Target, a DUF523 domain-containing protein from Frisingicoccus sp.: MKVLVSACLMGRNCKYNGGNNRNAAVLDFVKDKDVVEICPEMLSGLGAPRKSVELVQGCVRSRDGADFTREFQEGVRRAMERIRGEKIDLAVLQSRSPSCGVRQIYDGTFGKRLIDGQGLFARALSEAGIPLMDAAEVPCAGEENPL

Starting design, a 94-residue minibinder: GREYYEIIFIVRVKRMPPLKGRIKIGKYNARIIRAGEPHQHVIFTFPIAKKIKSEKELERVKKEKAREILKLLKKYGVEVLDMKVYAFLKVKHN

A model of the two together, with the target as the first chain:
């Protein structure tokens, strides 16, 4: 089973603030699987740290109104190119990310409000027929087995 | 620690069933994850008890769970286009 994972979930320092989103449940879920780590935002050329962004009517904007749509779209294109020819069975993506959000994203007001929606990379993966799982949805070893 | 099988079914469907979260399939609890648009996938995950003693028995359990999933989806009028199954031996630490 080959699993694409948002690189920040694996402990890579690729968040906008230079941190990570290391996730113990995700790490445990994928430790016995083949992993492809991707951060589409690092492939945008903007680096880490970079300005925090939200999706505003299909555009990628920072709090001060700067537009990064082309850079983020190019990062997604490069991510999709990197996985061309890979047989990805499942993608496990960082929650609420403007690139990786599966269920919810921020509404573009920088007011910490969530809406139903997908990030740019999540949409591209879904359109390519790759099943998506939000990082919060991974099975965990602590679940009780049914009798 | 205790050993168990993590069994994962990735099912491509023509339309999404009205199911999510934890559901009962036979005597087992399963998780259903609605996995995307426009290509609709439903993911079923089962933590299966350690009583599976052989690879032959594991294949029988996989086939049994596949039949239960197909019966459930048929009950909701959901056409299955493809089904992939994976099993991983896990250790639960108490």
């Amino acid at each position: 089973m080959k699993v694409l994972v948002s690189a920040c979930l694996m402990g890579r320092n690729c968040k906008y603030n230079g941190g990570n989103n290391r996730n113990a449940a995700v790490l445990d879920f994928v430790k016995d699987k083949d992993v492809v780590e991707i951060c589409p935002e690092m492939l945008s050329g903007l680096g880490a740290p970079r300005k925090s962004v939200e999706l505003v009517q299909g555009c990628v904007r920072s709090r001060d109104g700067a537009d990064f749509t082309r850079e983020f779209q190019e990062g997604v294109r490069r991510a999709m190119e990197r996985i061309r020819g890979e047989k990805i069975d499942l993608a496990v993506l960082q929650s609420r990310s403007p690139s990786c959000g599966v269920r919810q994203i921020y509404d573009g007001t920088f007011g910490k409000r969530l809406i139903d929606g997908q990030g740019l990379f999540a949409r591209a993966l879904s359109e390519a027929g790759i099943p998506l799982m939000d990082a919060a949805e991974v099975p965990c070893a602590g679940e009780e087995n049914p009798l | 620690g205790r050993e168990y099988y993590e069994i994962i079914f990735i099912v491509r469907v023509k339309r999404m069933p009205p199911l999510k979260g934890r559901i009962k399939i036979g005597k087992y609890n399963a998780r259903i994850i609605r996995a995307g648009e426009p290509h609709q996938h439903v993911i079923f995950t089962f933590p299966i008890a350690k009583k599976i003693k052989s690879e032959k028995e594991l294949e029988r359990v996989k086939k049994e769970k596949a039949r239960e999933i197909l019966k459930l989806l048929k009950k909701y009028g959901v056409e299955v286009l493809d089904m992939k199954v994976y099993a991983f031996l896990k250790v639960k630490h108490n």

The site combined a nonpolar patch on the target (Met1, Phe29, Pro131 and Met133) with a charged rim (Asp32, Lys33, Asp89 and Glu143). The binder covered it with its strands, while the loop between strands 3 and 4 reached the target's Ser126 to Pro131. All structures and binding effects described here were computed, not measured. Each variant carried several binder substitutions and was compared with the working design, the best one up to that point.

## Variant 1

Following Ile10Leu, Tyr28Lys and Lys90Arg, the binder was predicted to bind less tightly. Position 10, on strand 1, moved from the target's Pro131 to Met1 and Asp89. On strand 3, lysine did not replace the tyrosine's packing against target Pro146. Arg90, on strand 5, added a salt bridge to target Asp28 but approached Lys31 as well as Lys33, so repulsion may have offset the gain. The starting design was retained.

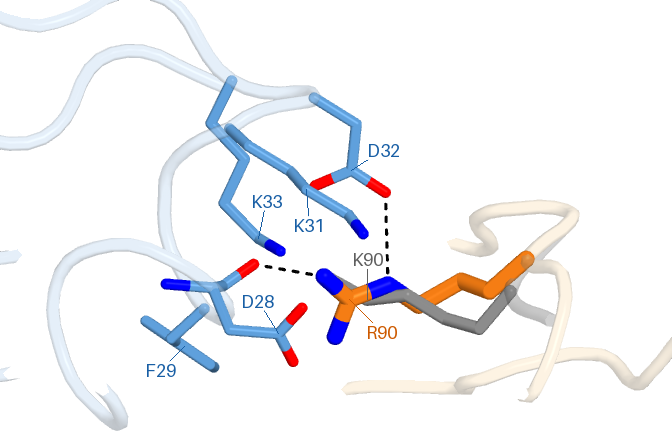
Lys90Arg beside target Asp28, Lys31, Asp32 and Lys33, with the old side chain gray, the new one orange and target residues blue. Only one of the repeated predictions is pictured each time, with dashes for its possible hydrogen bonds; the discussion ignores those that don't recur across predictions.

## Variant 2

The Gly36Pro and His39Ser variant's predicted affinity rose above the working design's. In the loop, Gly36 had only grazed the target's Ser126. Proline packed against target Val102 and Leu132 and made a backbone hydrogen bond to Ser126. Ser39 gave up the histidine's hydrogen bonds to the target's 126–127 backbone but stayed against Gly129, while binder Pro38 settled onto Ser126. Proline restricts backbone motion, so a stiffer, better-seated loop was a plausible explanation. Both substitutions were carried forward.

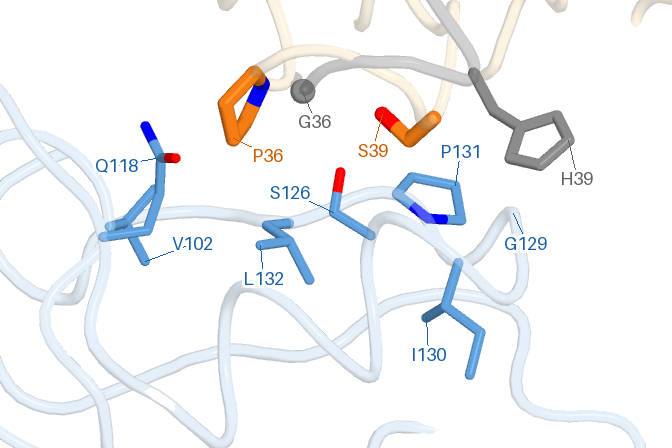
Gly36Pro and His39Ser near target Val102, Ser126, Gly129 and Leu132.

## Variant 3

Relative to the working design, Ile33Ser with Pro47Phe was predicted to bind far worse. The complex could not be modelled reliably, leaving only the old contacts as clues. Ile33, on strand 3, had rested on target Met133 and Glu137, a surface that small, polar serine would cover poorly. Pro47, on strand 4, had hydrogen-bonded through its backbone to target Asn145.

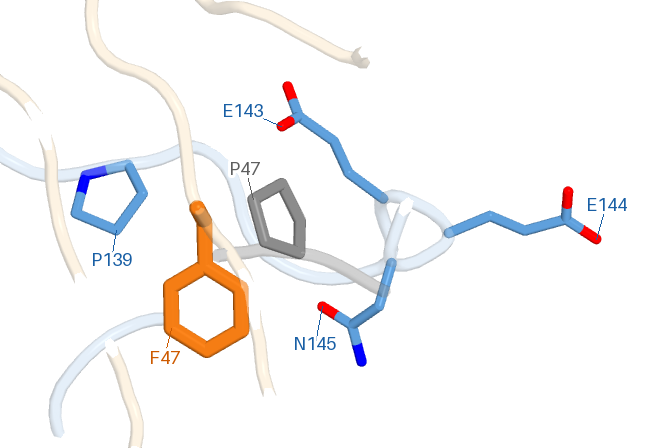
Pro47Phe near target Pro139, Glu143, Glu144 and Asn145.

## Variant 4

The complex with the Arg34Tyr and Ile43Thr variant was modelled as much weaker. Tyr34, on strand 3, packed against the target's Arg103, and the backbone hydrogen bond to that residue passed to binder Ile32. On strand 4, the smaller, more polar Thr43 lost isoleucine's contact with target Met133. The neighboring loop also lost contacts with target Val102 and Ser126, suggesting that the disturbance had spread.

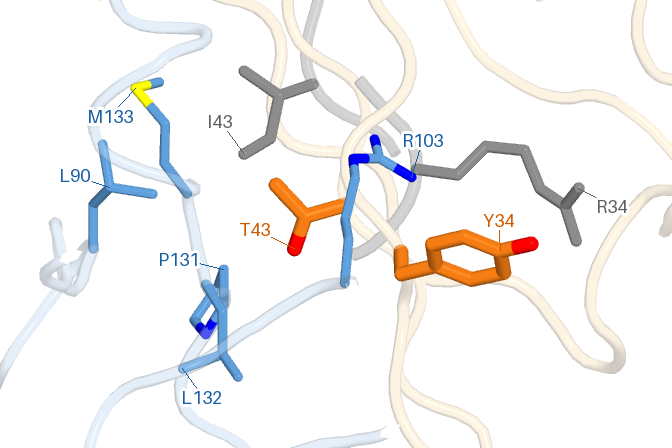
Arg34Tyr and Ile43Thr near target Arg103, Pro131 and Met133.

## Variant 5

Together, Ala35Glu, Glu37Asp and Phe88Glu greatly weakened predicted binding. In the loop, Glu35 gained a hydrogen bond to the backbone of target Leu132, but positions 36 and 37 lost theirs to Ser126. On strand 5, Phe88 had covered the target's Met1, Asp32 and Lys33. Glutamate kept only Asp32, exchanging broad aromatic packing for a probably unfavorable pairing of negative charges.

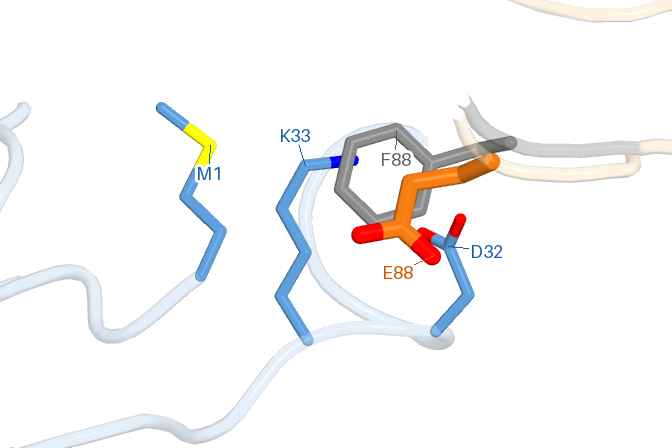
Phe88Glu beside target Met1, Asp32 and Lys33.

## Variant 6

The computed outcome of Arg34Gln, Pro38Asn and Pro47Ile was a strongly destabilized complex. Gln34 lost the backbone hydrogen bond to target Arg103, and Asn38 lost proline's packing on Ser126 and Glu127. Ile47 found new packing against target Ala141 and Glu144, but the binder shifted, and the gain apparently did not make up for the looser loop.

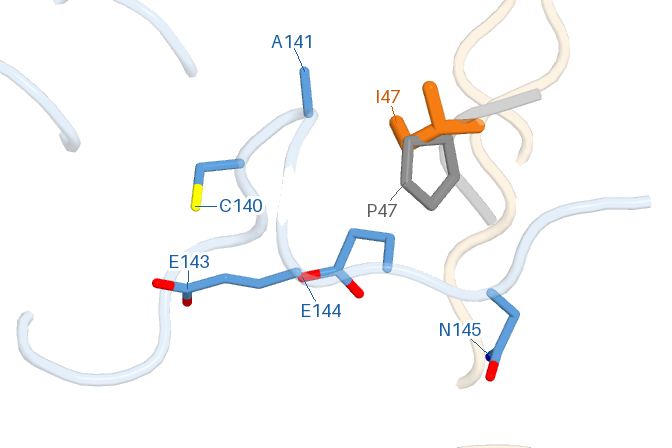
Pro47Ile near target Ala141, Glu144 and Asn145.

## Variant 7

With Pro36Ser and Tyr86Lys, the binder was expected to hold the target less tightly. It adopted a different pose, in which Ser36 left the target's Val102 and Ser126 and hydrogen-bonded to Leu132, Asp134 and Glu137. On strand 5, Lys86 replaced tyrosine's hydrogen bond to target Asp89 with a salt bridge but lost the packing on Met1. The new polar contacts seemed a poor exchange for what the two rings had supplied.

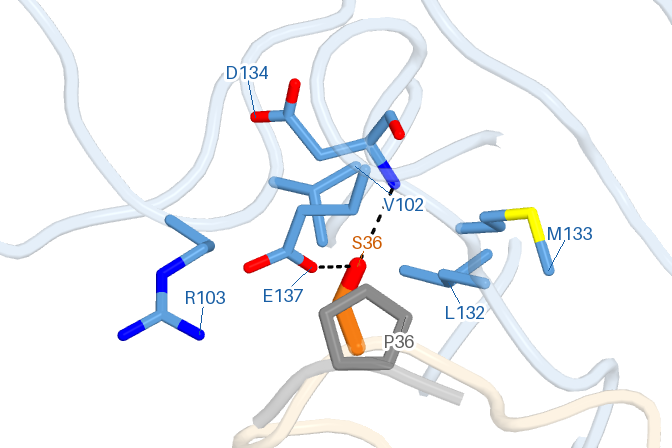
Pro36Ser near target Val102, Leu132, Asp134 and Glu137, with the old binder laid onto the new pose.

## Variant 8

For the Pro47Tyr and Lys90Arg variant, predicted affinity sank far below the working design's. Tyr47 kept the backbone bonds to target Asn145 and added packing on Pro139, Glu143 and Glu144. Arg90 kept the salt bridge to target Asp32 but lost the hydrogen bond to Asp28, and the pose shifted. Phenylalanine, isoleucine and tyrosine at 47 had all accompanied large declines, hinting that proline's shape mattered, although none was tested alone.

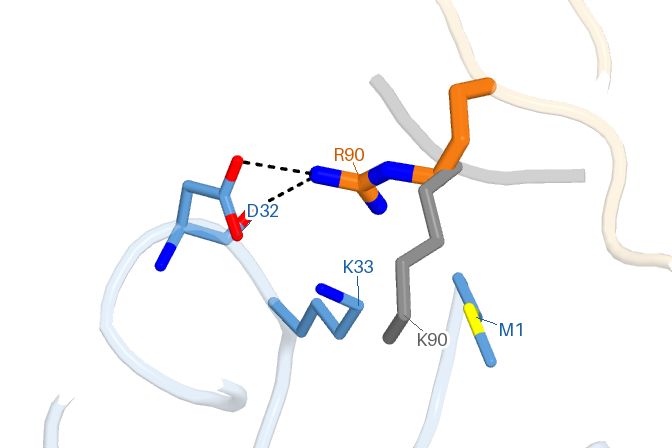
Lys90Arg near target Met1, Asp32 and Lys33, with the old binder laid onto the new pose.

## Variant 9

Compared with the working design, Arg22Ile, Arg34Lys and Phe46Met gave better predicted binding. On strand 2, position 22 traded a salt bridge with target Glu143 for packing against Glu144. Lys34, unlike tyrosine or glutamine, preserved both the positive charge and the backbone bond to target Arg103. Met46, on strand 4, only brushed target Asn145, as phenylalanine had.

Elsewhere, binder Arg2 and Tyr4 gained packing on target Leu147, and binder Asn29 bonded to the backbone of Glu144, though the binder's Arg2 and Arg31 each lost a polar contact. A closer fit to the target's C-terminal tail may have explained the gain. All three substitutions were carried forward.

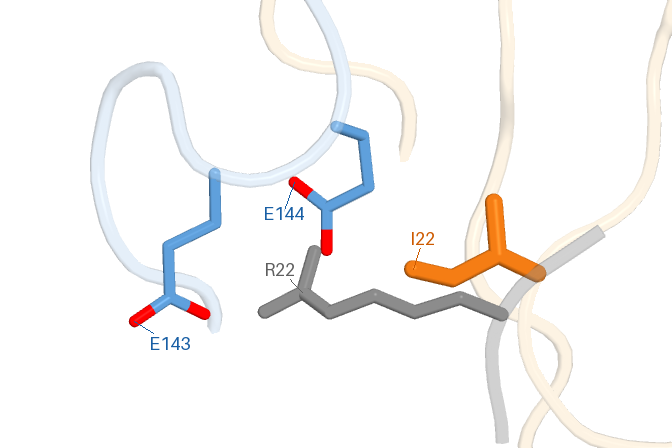
Arg22Ile beside target Glu143 and Glu144.

## Variant 10

The Arg31His, Pro38Asn and His41Leu variant was predicted to form a far weaker complex. No dependable pose emerged. Arg31, on strand 3, had formed salt bridges with target Glu143 and Glu144, which a shorter, mostly neutral histidine would struggle to maintain. The variant also removed two rings, Pro38 against target Ser126 and Glu127, and His41 on strand 4 against Pro131.

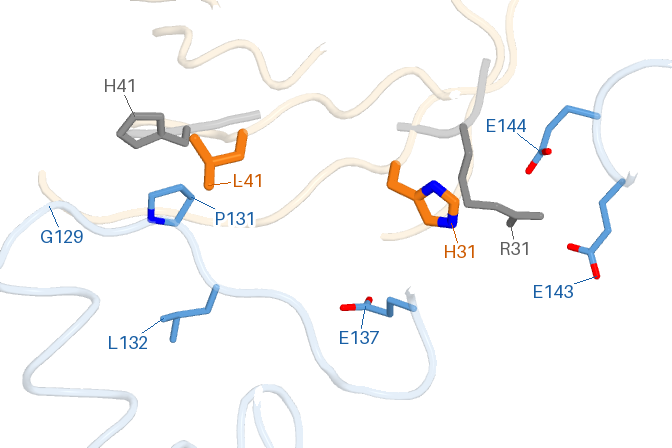
Arg31His and His41Leu near target Pro131, Glu143 and Glu144, with the variant laid onto the earlier design's pose.

## Variant 11

Introducing Ala35Trp and Tyr86Arg sharply weakened modelled binding. The binder's placement was too uncertain to show new contacts. Ala35 had sat against target Pro131, perhaps with little room for tryptophan or the earlier glutamate. Arginine, like lysine before it, removed the ring at 86 that had packed on target Met1 while hydrogen-bonding to Asp89.

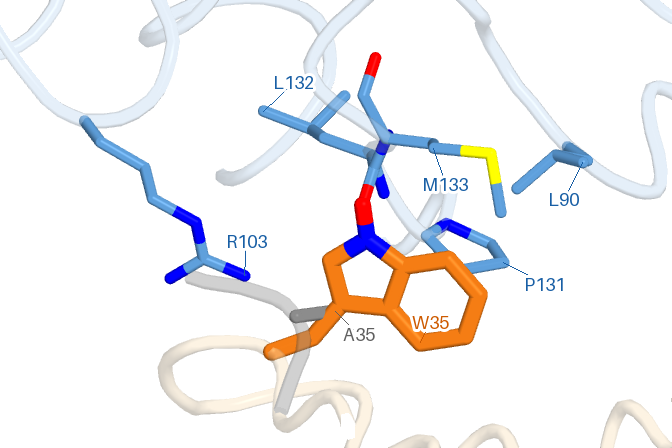
Ala35Trp near target Arg103, Pro131, Leu132 and Met133.

## Variant 12

The predicted effect of Arg2Ile, Pro38Ser and Ser39Tyr was a less stable complex. On strand 1, Ile2 lost arginine's contact with target Leu147. Ser38 lost the packing on target Ser126 and Glu127, and Tyr39 only skimmed Ser126 and Gly129, without serine's backbone hydrogen bond. The pose shifted, possibly because both the loop and the tail contacts had loosened.

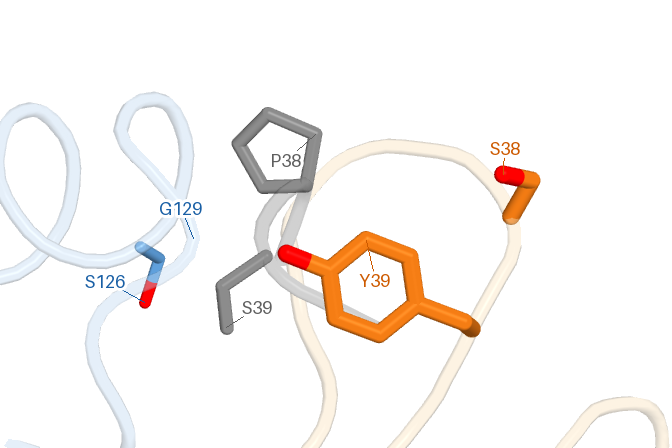
Pro38Ser and Ser39Tyr near target Ser126 and Gly129, with the old binder laid onto the new pose.

## Variant 13

After Glu6Arg, Ile22Thr and Leu89Val, the binder was expected to bind much less tightly. The model could not place it with confidence. Glu6, on strand 1, had packed on target Phe29 and Pro139 and paired with Lys33, so charge reversal could have turned attraction into repulsion, despite the nearby Asp32. Threonine offered target Glu144 less nonpolar surface than Ile22 had. Leu89, on strand 5, had made little target contact.

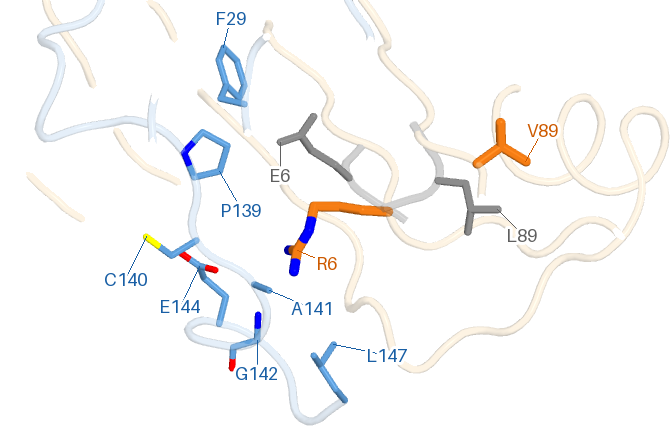
Glu6Arg and Leu89Val with target Phe29, Pro139 and Ala141, the variant laid onto the earlier design's pose.

## Variant 14

With Ile10Tyr and Thr45Ile, computed affinity fell well below the working design's. The resulting pose was unreliable. Ile10 had packed against target Asp89, and Thr45, on strand 4, against Pro139. Both replacements were larger and may have crowded the interface, but the contacts did not establish a cause.

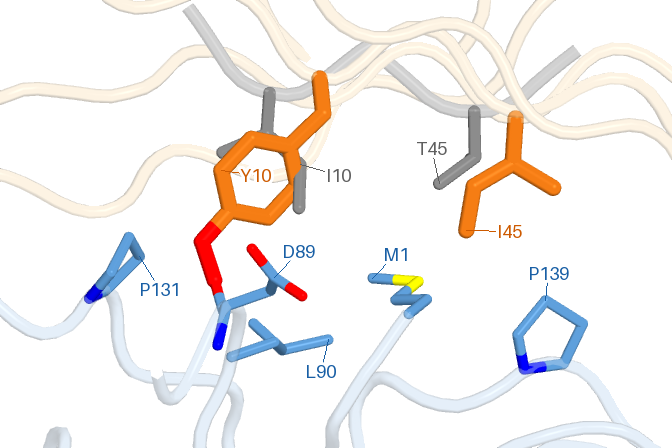
Ile10Tyr and Thr45Ile near target Met1, Asp89, Pro131 and Pro139.

## Variant 15

Against the working design, Pro36Phe with Ile48Arg was predicted to bind far worse. Phe36 kept the target's Val102, Arg103 and Ser126 but exchanged Leu132 for Gln118. On strand 4, Arg48 formed a salt bridge with target Glu144, where isoleucine had only grazed the tail. However, binder Arg2 and Tyr4 lost their packing on target Leu147, and Tyr4 also left Ala141. Those losses, and perhaps the missing proline's rigidity, appeared to outweigh the new ion pair.

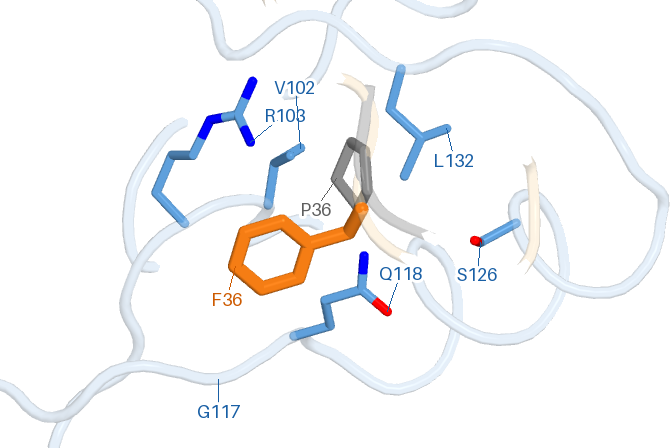
Pro36Phe near target Val102, Arg103, Gln118, Ser126 and Leu132.

## What the predictions favored

The best design overall was variant 9, which carried Arg22Ile, Arg34Lys, Gly36Pro, His39Ser and Phe46Met. It had a confidently modelled interface and far better predicted binding than the start.

Final design: GREYYEIIFIVRVKRMPPLKGIIKIGKYNARIIKAPEPSQHVIFTMPIAKKIKSEKELERVKKEKAREILKLLKKYGVEVLDMKVYAFLKVKHN

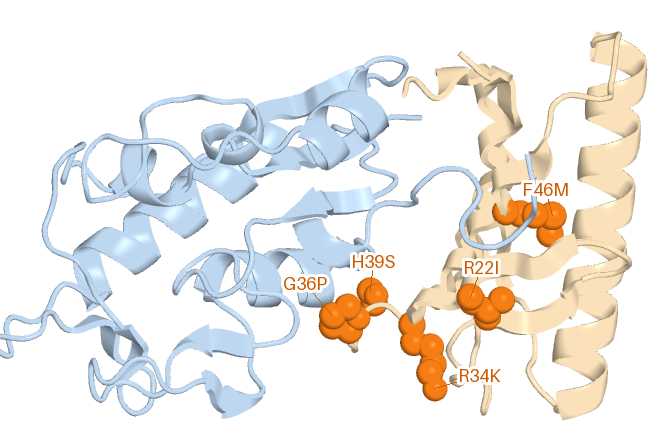
The final complex, with the target pale blue, the binder pale orange and side chains that differ from the start as orange spheres.

Because substitutions came in groups, preferences at single positions remained inferences. Against the target's Val102, Arg103 and Ser126 to Leu132, the predictions favored a compact, stiff binder loop, with prolines at 36 and 38, small residues at 35 and 39, and lysine or arginine just before it at 34.

On the strands, they favored nonpolar binder side chains at 33 and 43, against target Glu137 and Met133, and aromatic rings at 86 and 88 over target Met1. Charges fitted where they had partners: binder Glu6 with target Lys33, binder Lys90 with Asp32, and binder Arg31 with Glu143 and Glu144. The target's tail was best held by the binder's Ile22 and Pro47 at Glu144 and Asn145, and Arg2 and Tyr4 at Leu147.

The changes to avoid, on these predictions, were bulky residues in the loop, replacement of the prolines at 36, 38 or 47, and new salt bridges or hydrogen bonds gained at the expense of existing packing.